Designing a minibinder against Staphylococcus oligoendopeptidase F

The target, which may be a single domain of the enzyme: MGLNNIFKDDEAFEAAFKEVENELGKEEQFKGHIGDSAETLYNALELEDTLGTKLEKYNVYAHLKQDQDTTNDKYTGMESRAHQLIIKFSSAWSFLVPEIYKLMKIKFNHL

The starting binder, 70 residues long: MLSYKEGIGIIFAEFLELAKENDNEDLVEKFYEKFGVEPDEIRELLKENGVDEETIEFAEKALKKYAKRR

Structure prediction before any mutation:
């Protein structure tokens, strides 16, 4: 019952996973454009946060289901897929903070 | 994920400077709604990240507007 606050059932869980997988790659539109406007920066931050939140909920769900039934290989596999997708997600979004830092460095380098 | 990323203060500072350029208070309110805000810490966080007083006042104006709507 507590898991229903995260995902309704395993099907909703898999749909969230697929959504994150399908949205990976969309971060490419922001690379080199973070400083174009506040809207562009906000949209990058919003997309990263939305997908990251879904991925974290997916990871928590997989972990709790595996703990409830340690003999069910389905949930061990789900947890493994969650960890792999977290790595891909982190790699895909790793450009964001460095590009923000470059914007701040440009402003200070006029000194 | 974002709530615990290194550099959150720098991210917020840069976003505010961009938003202030176009006086976009509404976007700052969306930022507060999406990412949360610690009202008692906002001024000091921004000062620590090199944000000038005018931009801090802009952020606080948006914060007051957001707080009234909650």

The site is mostly helical. Binder helix 1 lies against a largely nonpolar surface, including target Ala38, Leu41, Leu45, Ile100, Leu103 and Met104, with Lys107 at its edge. Binder helix 2 covers target Tyr42 and reaches the acidic Glu39, Glu46 and Asp49.

All structures and binding effects here are model predictions, and experiments might show otherwise. Every substitution is in the binder, and each mutant is built from and compared with the running best, initially the starting design.

Mutant 1. The substitutions are leucine 27 to phenylalanine and phenylalanine 31 to leucine. Both original residues touch target Tyr42, and Leu27 also meets target Ala38 and Glu39. The predicted effect is strongly negative. The model cannot place this binder reliably, so its contacts are unknown. Packing around the tyrosine may depend on shape as well as hydrophobicity, but neither substitution can be singled out.

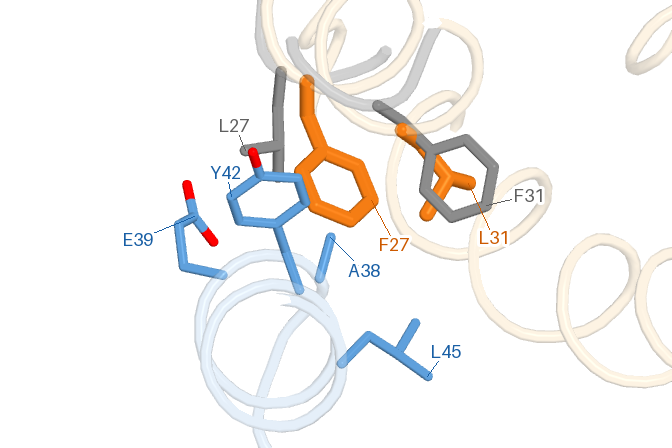
Leucine 27 to phenylalanine and phenylalanine 31 to leucine, laid onto the earlier pose near target Ala38, Glu39, Tyr42 and Leu45, with old side chains gray, new ones orange and target residues blue. These views use one predicted model apiece and draw its polar contacts as dashes; a bond that most other predictions lack is treated as absent in the text.

Mutant 2. Changing glutamate 17 to arginine replaces a residue that forms a salt bridge with target Lys107. Predicted binding is essentially unchanged, and the running best stays. The arginine only grazes target Met104 and Lys107. Since the charge can be reversed at so little cost, this bridge probably contributes little.

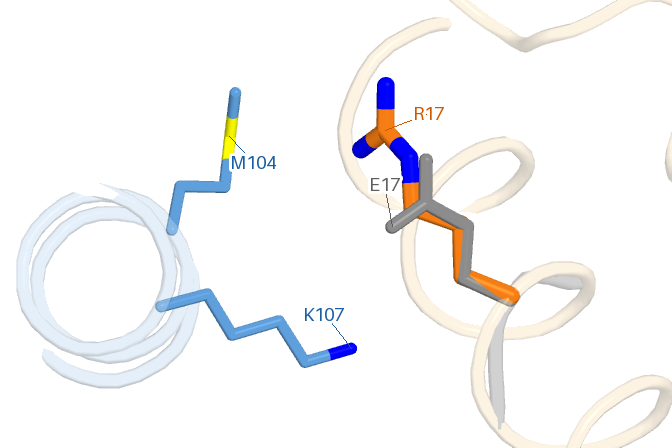
Glutamate 17 to arginine, with target Met104 and Lys107.

Mutant 3. Here we change glutamate 14 to valine and glutamate 17 to serine. Both glutamates pair with target Lys107, and Glu14 also lies against target Ile100, Leu103 and Met104. The modelled interface improves, making this the running best. Val14 keeps the three nonpolar contacts and Ser17 touches the lysine, which now pairs with binder Glu21. Binder Ala13 and Val51 gain contact with target Phe108. Valine plausibly suits the oily patch better than a carboxylate, which is costly to strip of water, though the gain belongs to the pair.

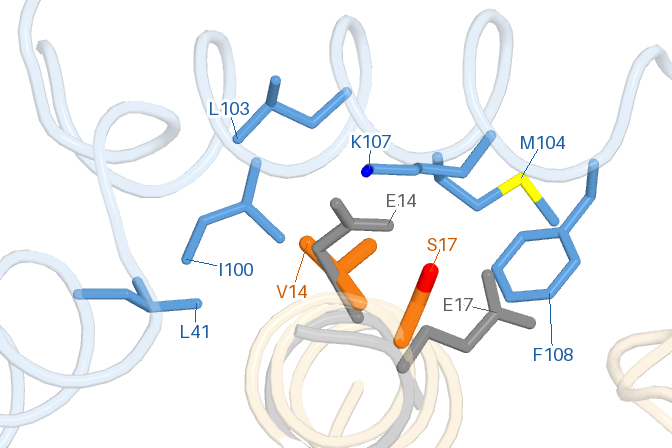
Glutamate 14 to valine and glutamate 17 to serine, with target Ile100, Leu103, Met104, Lys107 and Phe108.

Mutant 4. Next is isoleucine 11 to tyrosine, at a position resting on target Leu45 and Ile100. This is expected to reduce affinity and is dropped. The tyrosine keeps both contacts and adds target Val97, while binder Val14 reaches target Leu41. More contact need not mean a better fit: the ring may be too bulky here.

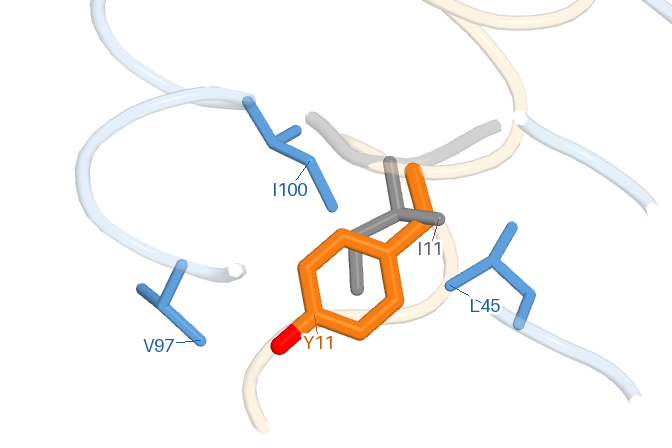
Isoleucine 11 to tyrosine, with target Leu45, Val97 and Ile100.

Mutant 5. This mutant combines alanine 13 to valine with leucine 27 to proline. Ala13 touches target Phe108, and Leu27 spans target Ala38, Glu39 and Tyr42. The modelled interface deteriorates sharply. Val13 retains its contact, but Pro27 misses the tyrosine, and binder Lys34 loses target Glu46 and Thr50, despite some new packing elsewhere. Proline can distort a helix and is the likelier cause, although it is not tested alone.

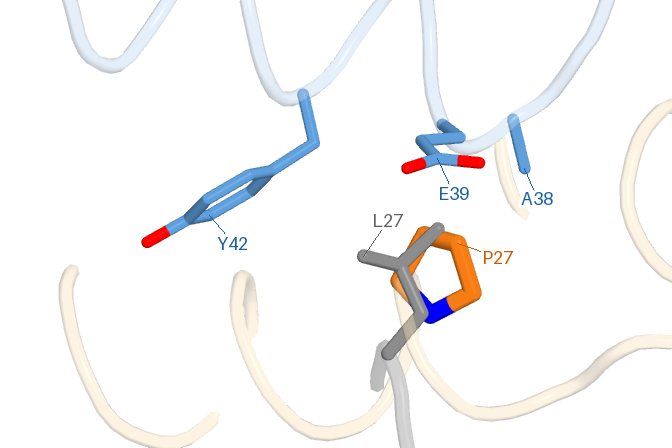
Leucine 27 to proline, with target Ala38, Glu39 and Tyr42.

Mutant 6. We change isoleucine 10 to aspartate and lysine 30 to tyrosine. Ile10 sits against target Tyr101 and Met104, and Lys30 against target Tyr42. The predicted effect is negative. These contacts persist, Asp10 hydrogen-bonds to target Tyr101, and binder Asn22 reaches target Ser37 and Ala38. A charge in nonpolar surroundings may cost more than a hydrogen bond repays, or losing the lysine may matter.

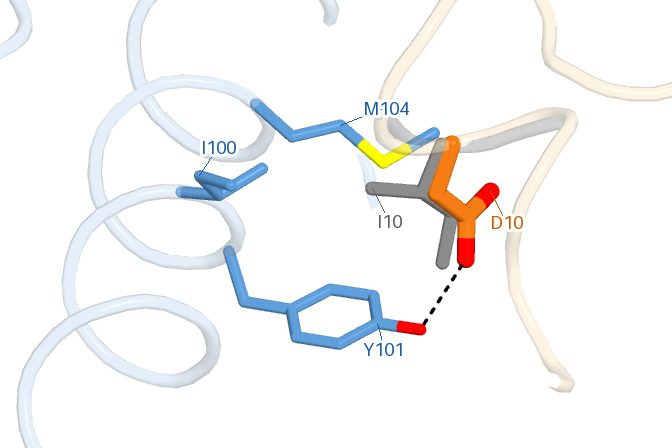
Isoleucine 10 to aspartate, with target Ile100, Tyr101 and Met104.

Mutant 7. The substitutions are methionine 1 to phenylalanine, in a loop touching target Gly52, and alanine 19 to methionine, where helix 1 just brushes target Ala38. Together they are predicted to diminish binding greatly. Phe1 meets target Glu56 and Met19 settles against target Ala38. However, binder Phe15 loses target Tyr42, binder Lys34 loses its packing on target Glu46, and binder Glu21 loses its salt bridge. Either larger residue might be shifting the binder.

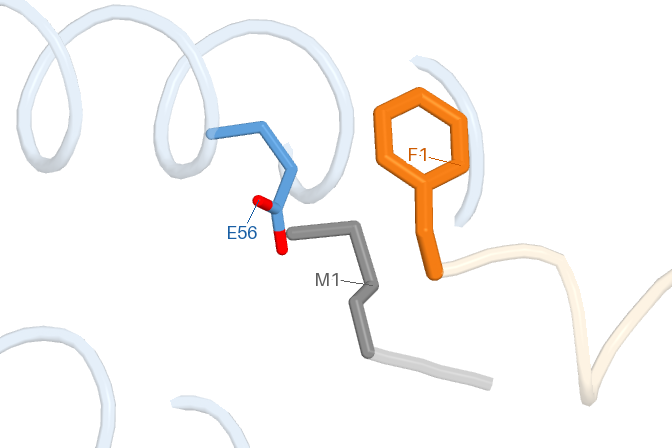
Methionine 1 to phenylalanine, with target Glu56 and the old binder laid onto the new pose.

Mutant 8. Changing serine 17 to glutamate restores the starting residue at a position touching target Lys107. Affinity is expected to fall, so serine stays. The glutamate contacts target Lys107 and Phe108 but forms no salt bridge. With binder Glu21 already pairing with the lysine, a second acid may be an unrewarded charge, and a small neutral residue seems to fit better.

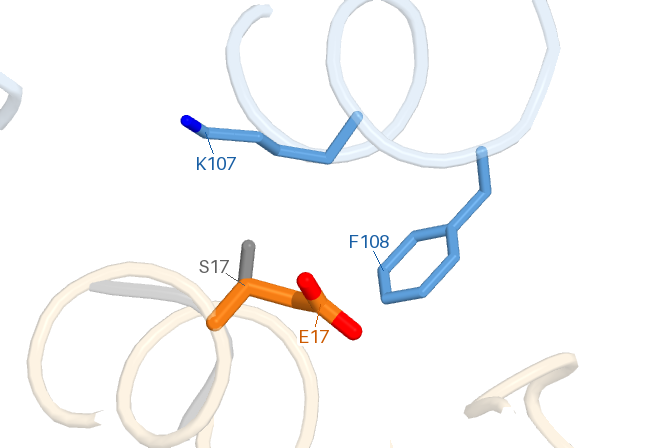
Serine 17 to glutamate, with target Lys107 and Phe108.

Mutant 9. The single substitution is leucine 27 to glutamate, again over target Ala38, Glu39 and Tyr42. A large negative effect is predicted. Glu27 brings a like charge close to target Glu39. Both it and binder Phe31 lose target Tyr42, and binder Lys34 loses target Glu46 and Thr50. Repulsion and lost packing probably combine to unseat helix 2, and this time position 27 alone is responsible.

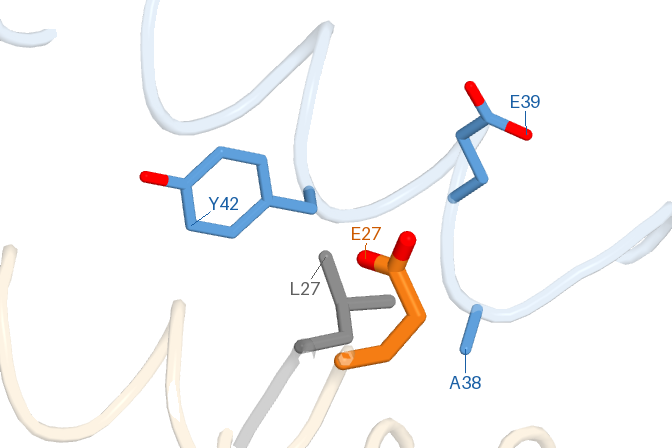
Leucine 27 to glutamate, with target Ala38, Glu39 and Tyr42.

Mutant 10. Now we change lysine 30 to glutamate, replacing a side chain that lies on target Tyr42. The modelled interface deteriorates. The glutamate scarcely reaches the ring. Lysine's longer hydrocarbon stem probably covers it better, and a positive charge may better suit this acidic part of the target.

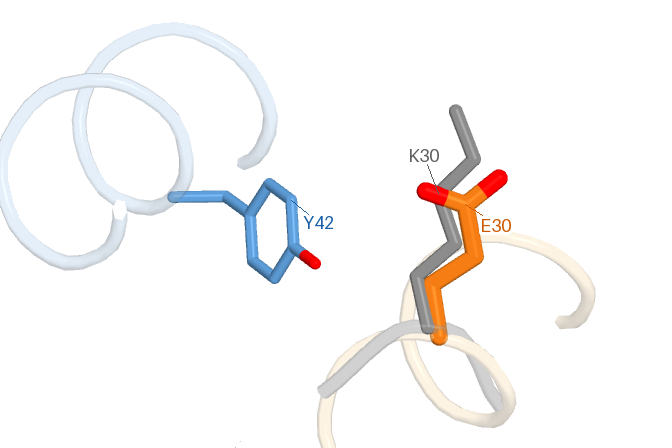
Lysine 30 to glutamate, with target Tyr42.

Mutant 11. With glycine 7 to isoleucine, a side chain enters a helix 1 position that has no consistent target contact. This is predicted to boost binding, and it becomes the running best. Ile7 packs against target Val97. Binder Leu2, Ile10 and Phe15 gain target Tyr101, Ile100 and Leu41 respectively, while binder Lys34 loses target Glu46. Isoleucine likely fills a vacant nonpolar space, and replacing flexible glycine may also steady the helix.

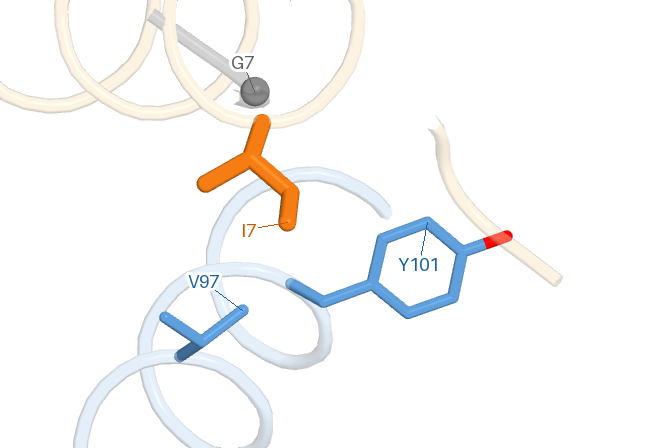
Glycine 7 to isoleucine, with target Val97 and Tyr101.

Mutant 12. The substitution is isoleucine 10 to methionine, at a position now touching target Ile100, Tyr101 and Met104. The predicted effect is neutral, and isoleucine stays. Methionine makes the same contacts, suggesting that this surface accepts nonpolar side chains of different shapes.

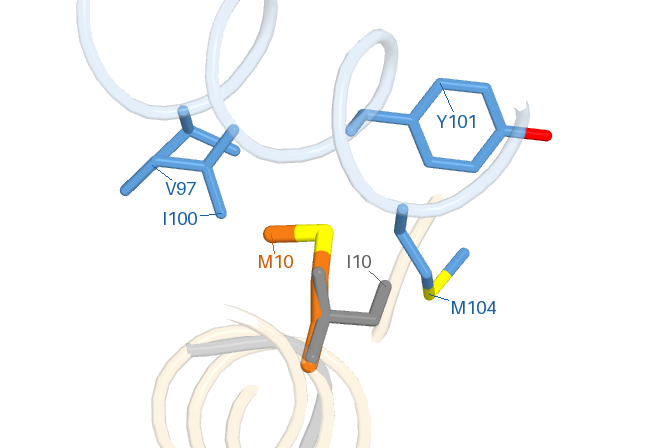
Isoleucine 10 to methionine, with target Val97, Ile100, Tyr101 and Met104.

Mutant 13. We change lysine 34 to arginine. The lysine forms a salt bridge with target Asp49 and a hydrogen bond with target Thr50. Expected affinity holds level, so the substitution is not kept. Arginine preserves both interactions, adds a bridge to target Glu46 and touches target Tyr42, while binder Phe15 loses target Leu41. Extra surface salt bridges often add little, since water competes for the charges.

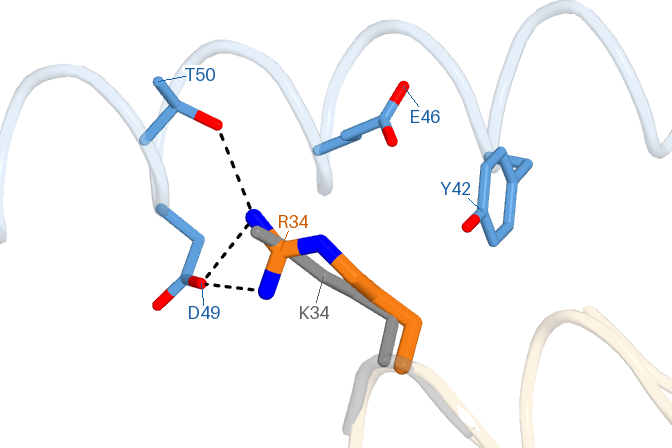
Lysine 34 to arginine, with target Tyr42, Glu46, Asp49 and Thr50.

Mutant 14. Changing asparagine 22 to glutamate alters a helix 1 residue with no regular target partner. Predicted binding hardly moves, and asparagine stays. Glu22 touches target Ser37 and Ala38, hydrogen-bonding to the latter's backbone. Binder Ile11, Phe15 and Leu18 each lose a contact, so gains at the rim may be offset nearer the center.

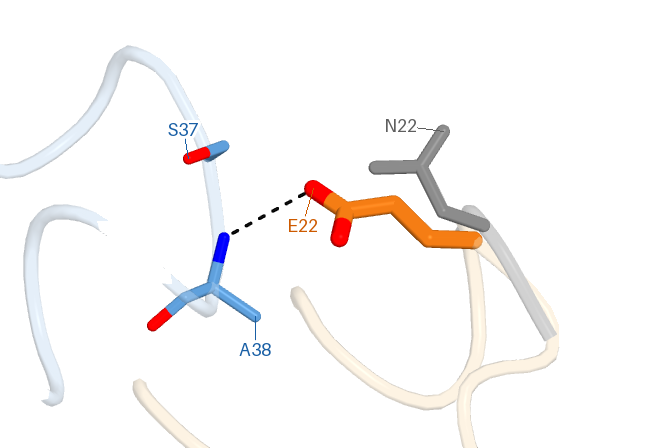
Asparagine 22 to glutamate, with target Ser37 and Ala38.

Mutant 15. This mutant pairs isoleucine 11 to threonine with lysine 34 to arginine. Ile11 rests on target Leu45 and Ile100, while Lys34 engages target Asp49 and Thr50. The modelled interface neither improves nor deteriorates, and the running best stays. Thr11 keeps both contacts, and Arg34 behaves as in mutant 13. Since arginine alone is neutral, threonine seems tolerated, perhaps because it is compact and beta-branched like isoleucine.

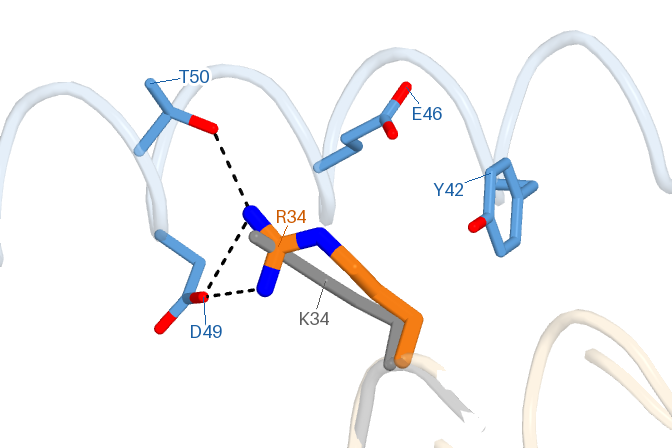
Lysine 34 to arginine, with target Tyr42, Glu46, Asp49 and Thr50.

Mutant 16. Here phenylalanine 31 to tyrosine accompanies lysine 34 to arginine. Phe31 touches target Tyr42, and Lys34 target Asp49 and Thr50. No appreciable effect on binding is predicted, and neither is kept. Tyr31 maintains the ring contact and Arg34 again bridges both acids, while binder Ile10 and Phe15 each lose a contact. The added hydroxyl appears tolerated but unrewarded.

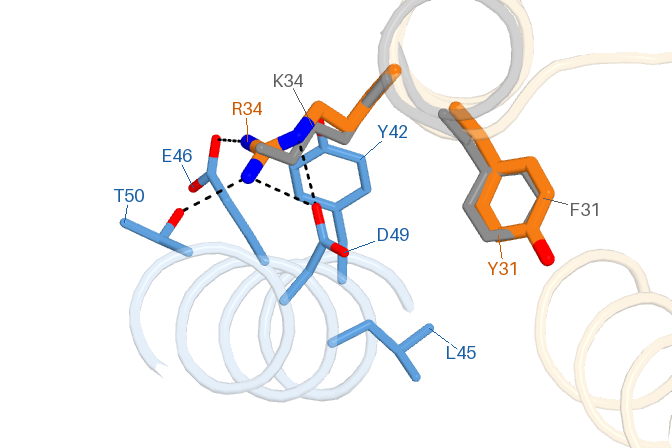
Phenylalanine 31 to tyrosine and lysine 34 to arginine, with target Tyr42, Leu45, Glu46, Asp49 and Thr50.

Mutant 17. The substitution is phenylalanine 15 to tryptophan, at a position nestled among target Ala38, Leu41 and Tyr42. It is expected to reduce affinity severely. No dependable bound arrangement emerges, so new contacts cannot be assigned. The larger indole probably does not fit the space that phenylalanine occupies.

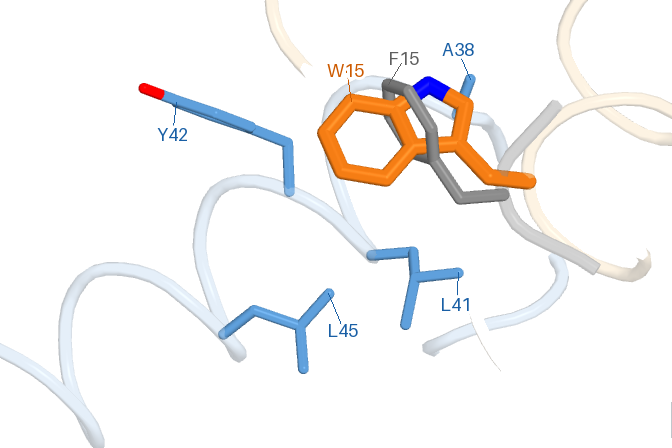
Phenylalanine 15 to tryptophan, with target Ala38, Leu41, Tyr42 and Leu45.

The best design overall is mutant 11, carrying glycine 7 to isoleucine, glutamate 14 to valine and glutamate 17 to serine. Its interface is modelled with confidence, and it is predicted to bind far better than the starting design.

Its sequence: MLSYKEIIGIIFAVFLSLAKENDNEDLVEKFYEKFGVEPDEIRELLKENGVDEETIEFAEKALKKYAKRR

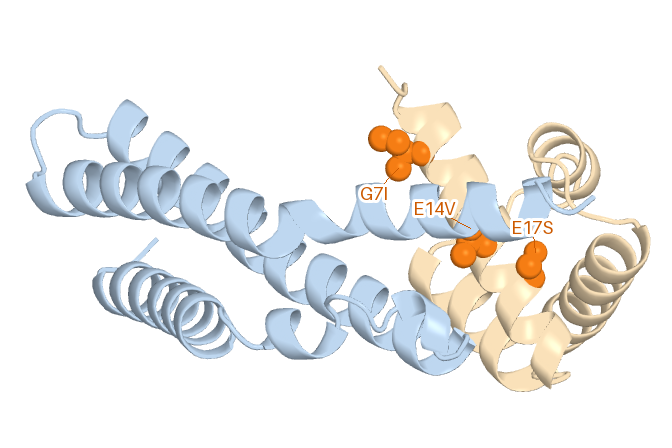
The final complex, with the target pale blue, the binder pale orange and side chains that differ from the start as orange spheres.

The predictions favor moderately sized nonpolar side chains along binder helix 1: Ile7 against target Val97, isoleucine or methionine at 10 against target Tyr101 and Met104, and Val14 against target Ile100 and Leu103. Binder position 11 takes a compact branched residue, and position 15 prefers phenylalanine to tryptophan. Beside target Lys107, they favor a small neutral residue at binder position 17, with binder Glu21 supplying the salt bridge.

On binder helix 2, the predictions favor enclosing target Tyr42 with Leu27, Lys30, phenylalanine or tyrosine at 31, and the untested Phe35. Lysine or arginine at binder position 34 suits target Asp49 and Thr50. They disfavor larger rings at binder positions 11 and 15, glutamate at 17, 27 or 30, and probably proline at 27. Extra polar contacts at the rim bring no clear predicted gain, so the priority is close, uncrowded nonpolar packing.